Our target is a TRUD domain-containing protein.

Target sequence: MQYHLASYYLPHEKPMVMIEKVHFVDEQQCICSVEVNKQGILSPFLNEDDALPNFYAIELMAQTIGVWNGYHGMVNYQKPTLGMLLGGRAIKSTLNAFPYNSHLMIHADLVLNDAKLANFECKITINQQIVTTGKLNVYEPDECELDNLFGQQRFG

Starting minibinder: MKFYRILYFDEDGNELRLAENLIAVTDDSGLTYEKVDNVIKVRLLDTGEVLPFPIPKGYTATVEELQ

Here is the predicted structure of the unmutated complex.
Amino acid sequence: MQYHLASYYLPHEKPMVMIEKVHFVDEQQCICSVEVNKQGILSPFLNEDDALPNFYAIELMAQTIGVWNGYHGMVNYQKPTLGMLLGGRAIKSTLNAFPYNSHLMIHADLVLNDAKLANFECKITINQQIVTTGKLNVYEPDECELDNLFGQQRFG
Amino acid sequence: MKFYRILYFDEDGNELRLAENLIAVTDDSGLTYEKVDNVIKVRLLDTGEVLPFPIPKGYTATVEELQ
Repeated sequence: MQYHLASYYLPHEKPMVMIEKVHFVDEQQCICSVEVNKQGILSPFLNEDDALPNFYAIELMAQTIGVWNGYHGMVNYQKPTLGMLLGGRAIKSTLNAFPYNSHLMIHADLVLNDAKLANFECKITINQQIVTTGKLNVYEPDECELDNLFGQQRFG
Repeated sequence: MKFYRILYFDEDGNELRLAENLIAVTDDSGLTYEKVDNVIKVRLLDTGEVLPFPIPKGYTATVEELQ
């Protein structure tokens, strides 16, 4: 199965897109990847060692969930759906920063989807080794709530 | 429940128009935030959790409450 780049499914514009490729999406999970290097999309976020600080892991996980939401919105409703971050907890990492030249695989697995609440268990791997795990809670507003929060967007 | 988004501004003060960094806080308790280096740290007052959001080099950020 072929996917668009992650940016296709996300509402973010440069430089806020922090994940690059989509490897898999279904009803229960999403898998994305990004390279840690100065030539890629992570260049605005690298530290003085050209590594990505681990505190950005929540954003990588949240954007992977964003791809899950964007994909299913386009497939099921011909328009994007949005999630709002309610929380991220139990974030555990073996690294202070993701090294230069590493290939990050980000997994988001849906654990519970009840009404407007969704819980994802997430992990980041390098060479199939888990380097970060976390649990993210997402609020999924319906179309009426989105219209109330943002109003109708005018073309132009 | 209260809703927020993070606003980003480039060096010329132009706002990035797309804001997927959306935050929900239950029980109407709200949030606080502070900027430290290239991170905006958001404290959710309903849980006490601190969520770091990235600030790309050359940008500034703030948090806006949505109606």

Every structure and every effect on binding here comes from a computer prediction, so take them as presumably sensible estimates rather than measurements.

## Mutant 1: E20D+Y59A

We begin with E20D+Y59A, which is predicted to bind much more weakly than the starting design. Binder position 20 only grazes the target either way. Alanine at 59, however, gives up the tyrosine's contact with target P15, and nearby binder K57 loses its hydrogen bonds to the target backbone at P44 and L46. The ring may help hold that loop in place.

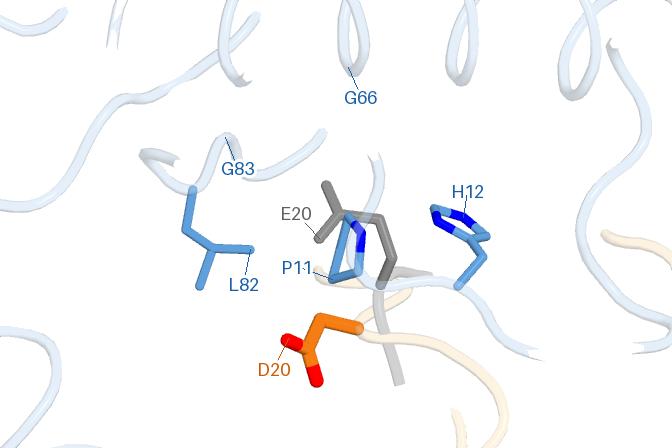
E20D near target P11, H12 and L82, with the old side chain gray, the new one orange and target residues blue. These views use one predicted model apiece and draw its polar contacts as dashes; the text follows the consensus of the predictions, so the two can differ.

## Mutant 2: E20M+N38R

E20M+N38R is predicted to strengthen binding. Where glutamate hardly reached the target, methionine rests against its P11 and H12. Arginine, in another binder loop, keeps the backbone hydrogen bond to target Y56, lies against F45 and adds hydrogen bonds to the backbone of P44 and L46. Either edit could be helping, and we carry both forward in the parent, our best design so far.

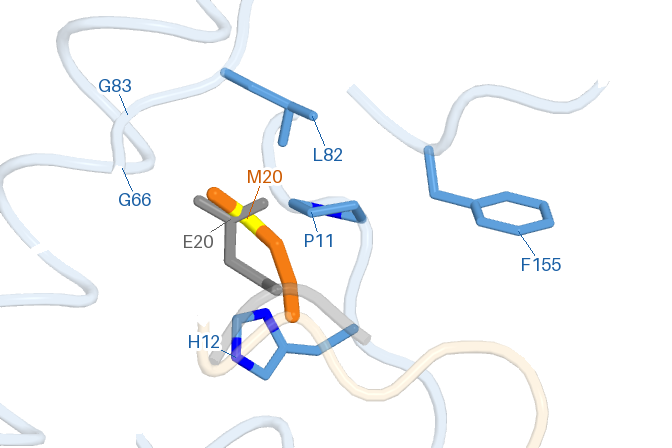
E20M with target P11, H12 and L82.

## Mutant 3: F3R+M20D

With F3R+M20D, the binder is predicted to bind more weakly. Its F3, on the first strand, sat among target M84, Y139 and L149; arginine offers only a hydrogen bond to the L149 backbone. Aspartate at 20 keeps target P11 but loses H12, and the pose shifts. Charges probably suit these largely nonpolar surfaces poorly.

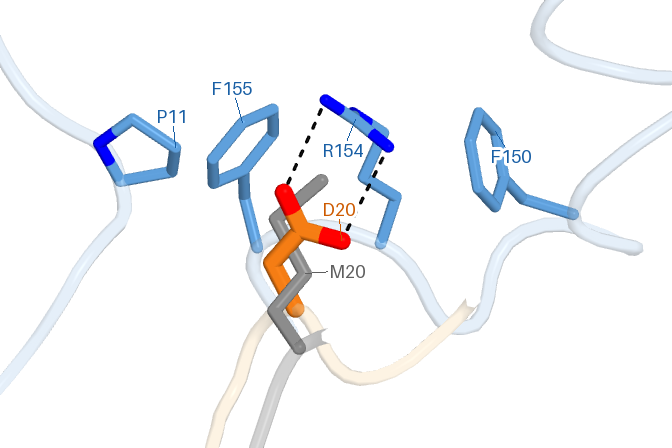
M20D near target P11 and F150, with the old binder laid onto the new pose.

## Mutant 4: M20P+P52R

Next is M20P+P52R, predicted to weaken binding. Proline at 20 still meets target P11 and H12. On the binder's fifth strand, P52 lay against the target's helical F55 and I58, which arginine only brushes. That loss may matter, but so may the stiffer loop at 20.

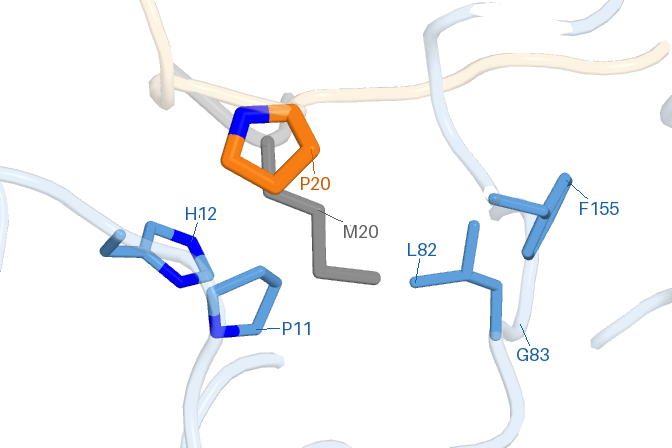
M20P beside target P11 and H12.

## Mutant 5: L22V+P56N

L22V+P56N is predicted to weaken binding greatly. The model cannot place this mutant reliably, so we have only the parent's contacts to read. There, binder L22 touches target L82, M84 and F150 and pairs its backbone with L85, while binder P56 nestles against target P15, M16 and F45. Shortening one and making the other polar plausibly disturbs both patches.

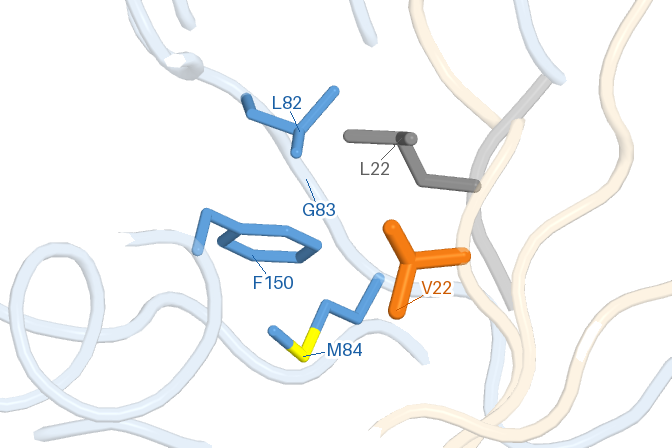
L22V with target L82, M84 and F150.

## Mutant 6: F3M+A24L

For F3M+A24L, the prediction is much weaker binding. Methionine keeps only target L149 of the phenylalanine's partners. On the binder's second strand, both 22 and 24 lose their backbone hydrogen bonds to target L85. Paired strands must lie close together, and a leucine in place of alanine may push them apart.

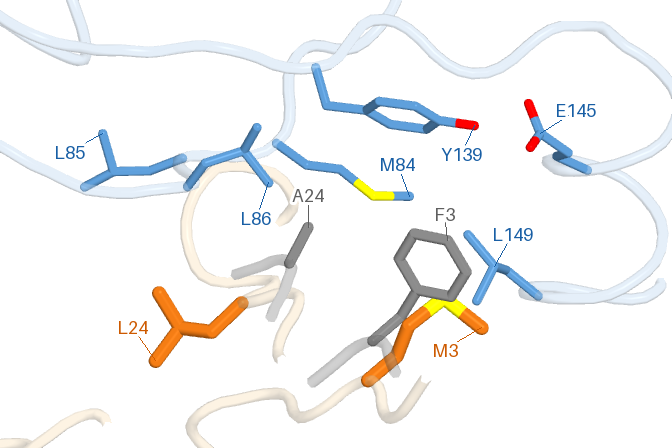
F3M and A24L around target M84, L85, Y139 and L149.

## Mutant 7: L18V+P54A

The L18V+P54A mutant is predicted to bind far more weakly. Valine in the binder loop touches target M16 but gives up the leucine's contacts with E13 and F155, including the hydrogen bonds to E13. Alanine at 54 retains target M18, F45 and Y56 but loses E59. Both smaller residues may fit less snugly; we cannot divide the cost between them.

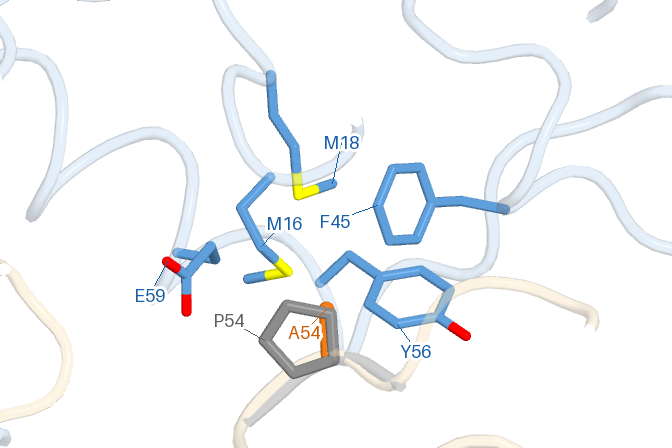
P54A among target M18, F45, Y56 and E59.

## Mutant 8: F3S+L44Q

F3S+L44Q is predicted to weaken binding. Glutamine on the binder's fourth strand gains a hydrogen bond to the backbone of target L86, which leucine scarcely reached. Serine at 3, though, loses target Y139 and only skims M84 and L149. The new bond apparently cannot make up for the missing ring.

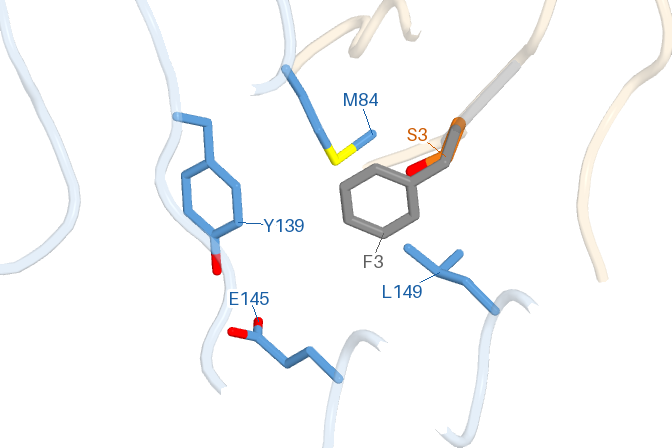
F3S facing target M84, Y139 and L149.

## Mutant 9: M20D+R38D

Now take M20D+R38D: it is predicted to bind much more weakly. Aspartate at 20 makes only glancing contact with target P11 and H12. At 38, the hydrogen bonds and the contact with target F45 disappear. This makes chemical sense, since arginine can donate hydrogen bonds to backbone carbonyls, whereas a short, negative aspartate side chain cannot.

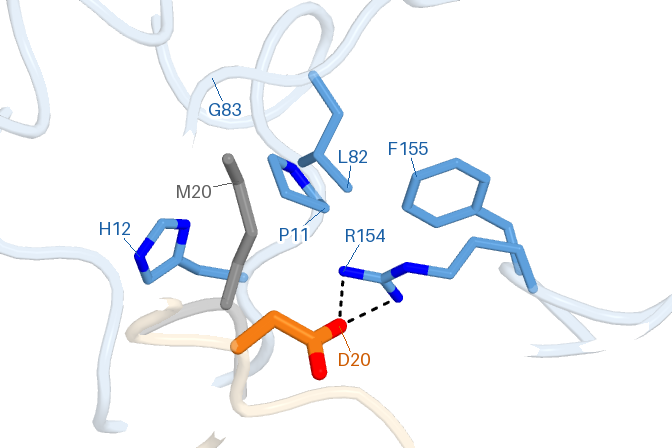
M20D next to target P11 and H12.

## Mutant 10: R38D+L51I

Much weaker binding is also predicted for R38D+L51I. Isoleucine keeps the leucine's contacts with target L85 and G87, while aspartate at 38 has no lasting contact at all. Binder E49 picks up target R89, yet the design still suffers. With R38D common to this mutant and the previous one, it is the likelier cause.

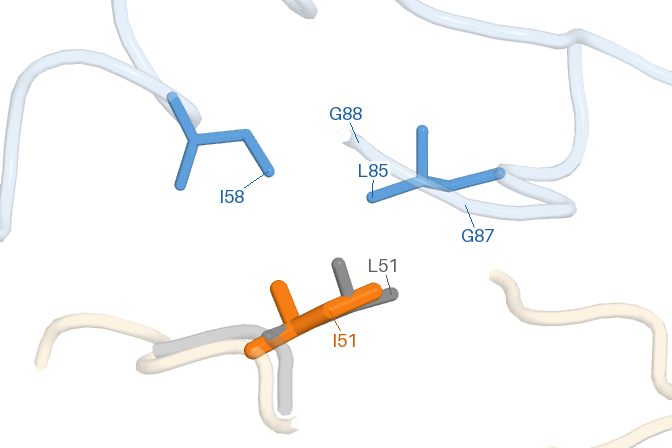
L51I beside target L85 and G87.

## Mutant 11: A24E+P54F

A24E+P54F is predicted to bind far more weakly, and it yields no trustworthy bound structure. In the parent, binder A24 sits against target M84 and L86, and binder P54 is surrounded by target M18, F45, Y56 and E59. A charge at the first site or a large ring at the second could be hard to accommodate.

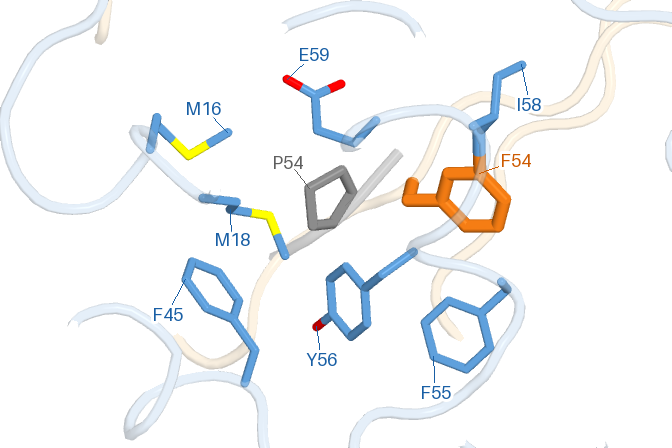
P54F with target M18, F45, Y56 and E59.

## Mutant 12: M20D+A24V

Combining M20D+A24V is predicted to weaken binding sharply. Aspartate trades target P11 and H12 for L82. Valine at 24 loses target M84 and L86, along with the backbone hydrogen bond to L85. As with leucine, this suggests little room beyond alanine's methyl group, though M20D may contribute.

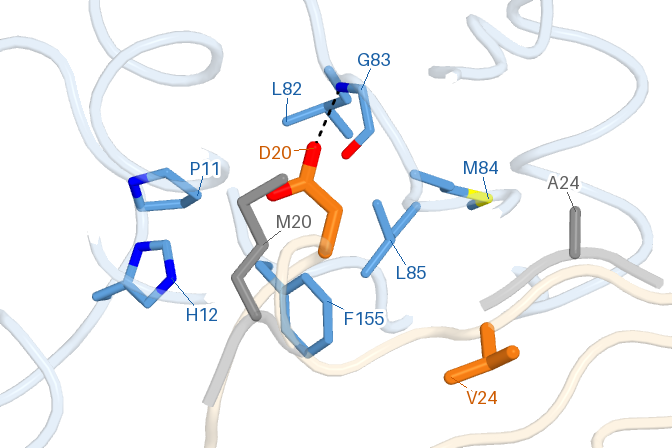
M20D and A24V with target P11, H12, L82, M84 and L85.

## Mutant 13: L16V+L51N

L16V+L51N is predicted to bind much more weakly. The shorter valine lets go of target E13 and P15. Asparagine at 51 touches target I58 and hydrogen-bonds to the G88 backbone, but leaves L85 and G87, and binder A24 loses target M84 and L86. Nonpolar cover over this target strand may matter more than the added bond.

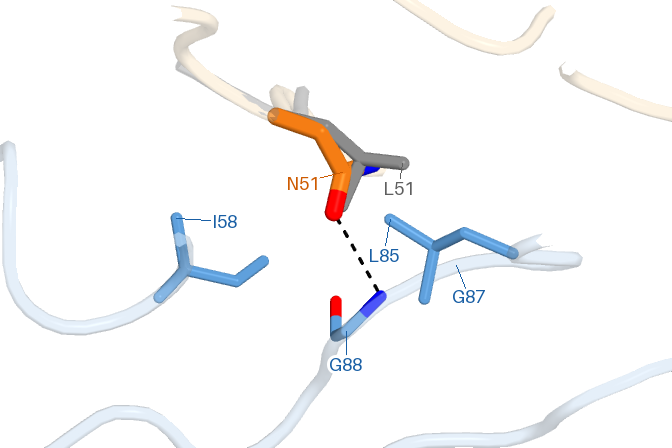
L51N among target I58, L85, G87 and G88.

## Mutant 14: P52R+L66D

The pair P52R+L66D is predicted to weaken binding. Once again, arginine has only a light touch on target F55 and I58. Near the binder's C-terminus, aspartate meets target L149 instead of the leucine's partner, F150. A carboxylate is probably a poor match for these greasy helical residues, but neither edit is isolated.

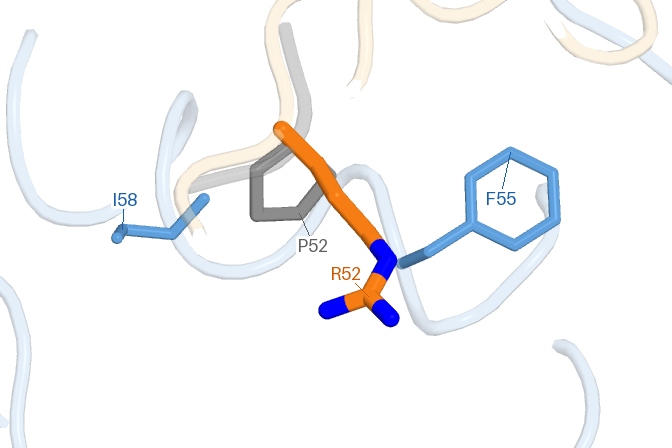
P52R beside target F55 and I58.

## Mutant 15: N21E+E49D

N21E+E49D is predicted to bind more tightly. Aspartate at 49 keeps the hydrogen bond to the target's G88 backbone and adds a salt bridge with R89. Glutamate at 21 gives up a hydrogen bond to target E59 and sits near that like charge, but gains H12 and M16. Binder R17 and M20 also form backbone hydrogen bonds, to target E13 and P11. These gains seem to outweigh the repulsion, and this mutant becomes the parent.

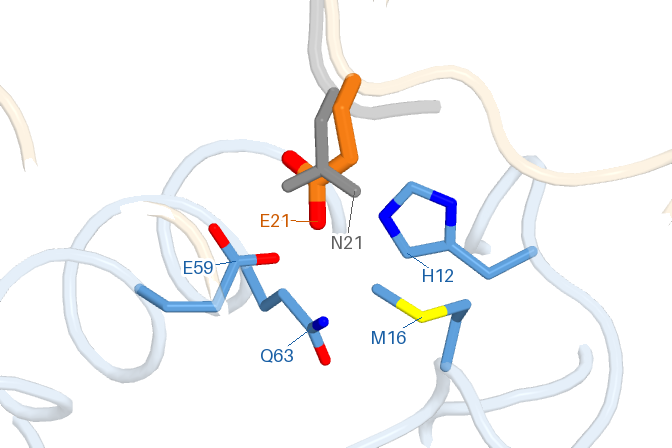
N21E among target H12, M16 and E59.

## Mutant 16: M20A+P52R

On this parent, M20A+P52R is predicted to strengthen binding, and we keep both edits. Alanine touches target P11 and H12, though methionine's backbone hydrogen bonds and contact with F150 are gone. Position 52 switches from target I58 to F55, and binder E21 gains a hydrogen bond to target H12.

These exchanges do not clearly explain the gain. P52R also appeared in mutants predicted to bind more weakly, so its effect may depend on the surrounding sequence, or the accompanying edits may decide the result.

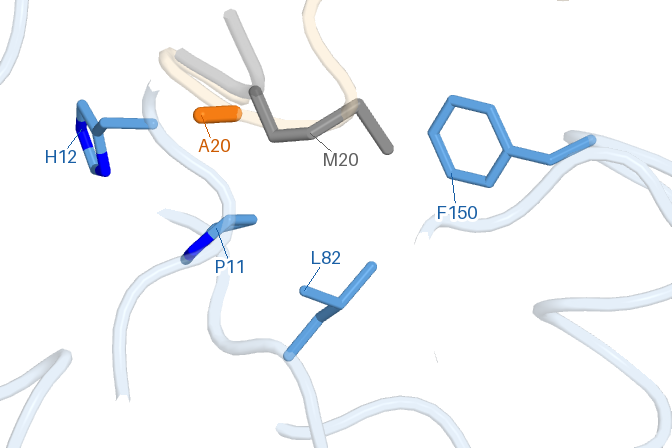
M20A near target P11, H12 and F150.

## Mutant 17: L22R+A24V

L22R+A24V is predicted to weaken binding greatly. Arginine finds a hydrogen bond to target H12 and a salt bridge with E59, but abandons M84 and F150. Valine loses target M84 and Y139, and neither position keeps its backbone bond to L85. The new polar contacts appear to be a poor substitute for strand pairing.

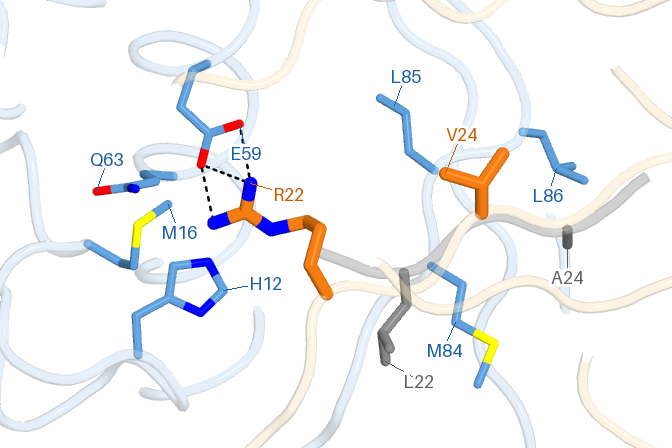
L22R and A24V with target H12, E59, M84 and L85.

## Mutant 18: L44Q+P54K

With L44Q+P54K, the binder is predicted to bind far more weakly, and its placement is uncertain. Binder L44 only grazed target L86 and G87, and glutamine there earlier allowed a bound structure. That points toward lysine, which puts a long, charged chain where proline fitted among target M16, M18, F45, Y56 and E59.

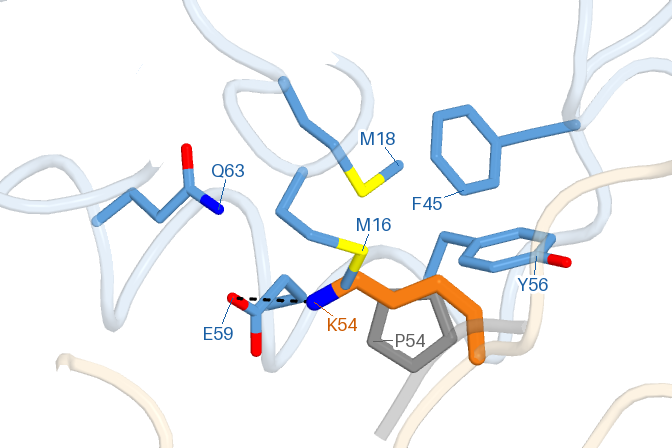
P54K with target M16, M18, F45, Y56 and E59.

## Mutant 19: P54F+Y59E

P54F+Y59E is predicted to bind much more weakly, again without a dependable model of the complex. Phenylalanine may overfill the proline's pocket, while glutamate removes the binder ring that lay against target P15. Both positions have featured in large predicted losses before, so either edit could be responsible.

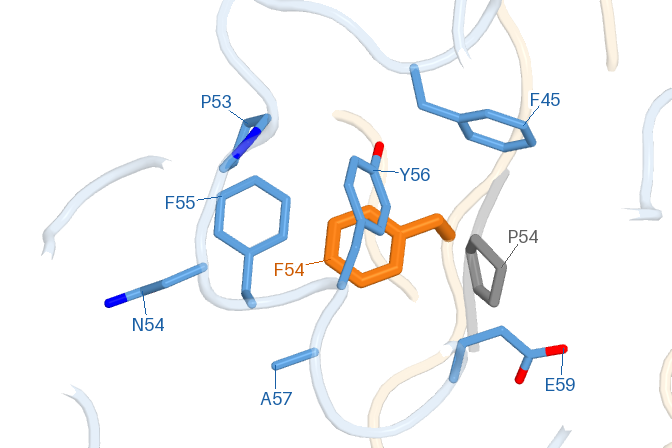
P54F near target F45, F55 and Y56, with the mutant laid onto the earlier design's pose.

## What the predictions favor

The best design overall is mutant 16, which differs from the start by E20A+N21E+N38R+E49D+P52R. It is predicted to bind much more tightly than the starting design, with a confidently modelled interface.

Final sequence: MKFYRILYFDEDGNELRLAAELIAVTDDSGLTYEKVDRVIKVRLLDTGDVLRFPIPKGYTATVEELQ

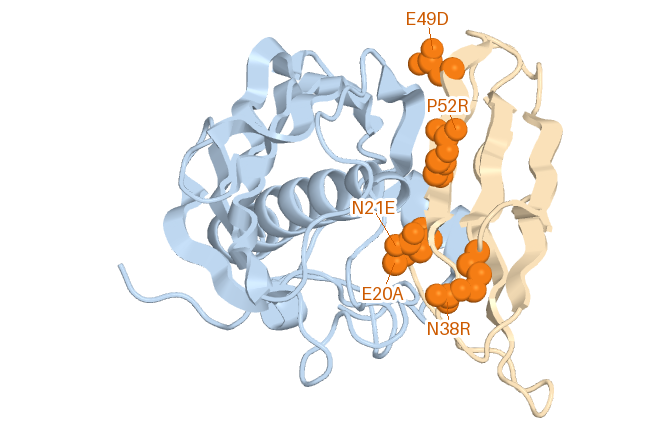
The whole final complex, with the target pale blue, the binder pale orange and side chains that differ from the start as orange spheres.

So what does this target want? Because edits came in pairs, these preferences are inferences. The predictions favor a binder strand paired with target L85, with leucine at 22 and a small alanine at 24. They favor nonpolar cover around it: binder F3 over target M84, Y139 and L149, binder L51 over target L85 and G87, and binder L66 against target F150. They also favor compact prolines at binder 54 and 56, beside target M16 and F45, and tyrosine at 59 against target P15.

Polar side chains do well where they have partners: binder R38 with the target backbone at P44, binder D49 with target R89, and binder E21 with target H12. At binder 20, alanine or methionine suits target P11 and H12, while the case for arginine at 52 remains mixed.

The predictions argue against enlarging binder position 24, replacing its P54, placing aspartate at 20 or 38, and trading nonpolar contacts or strand pairing for a stray hydrogen bond or salt bridge.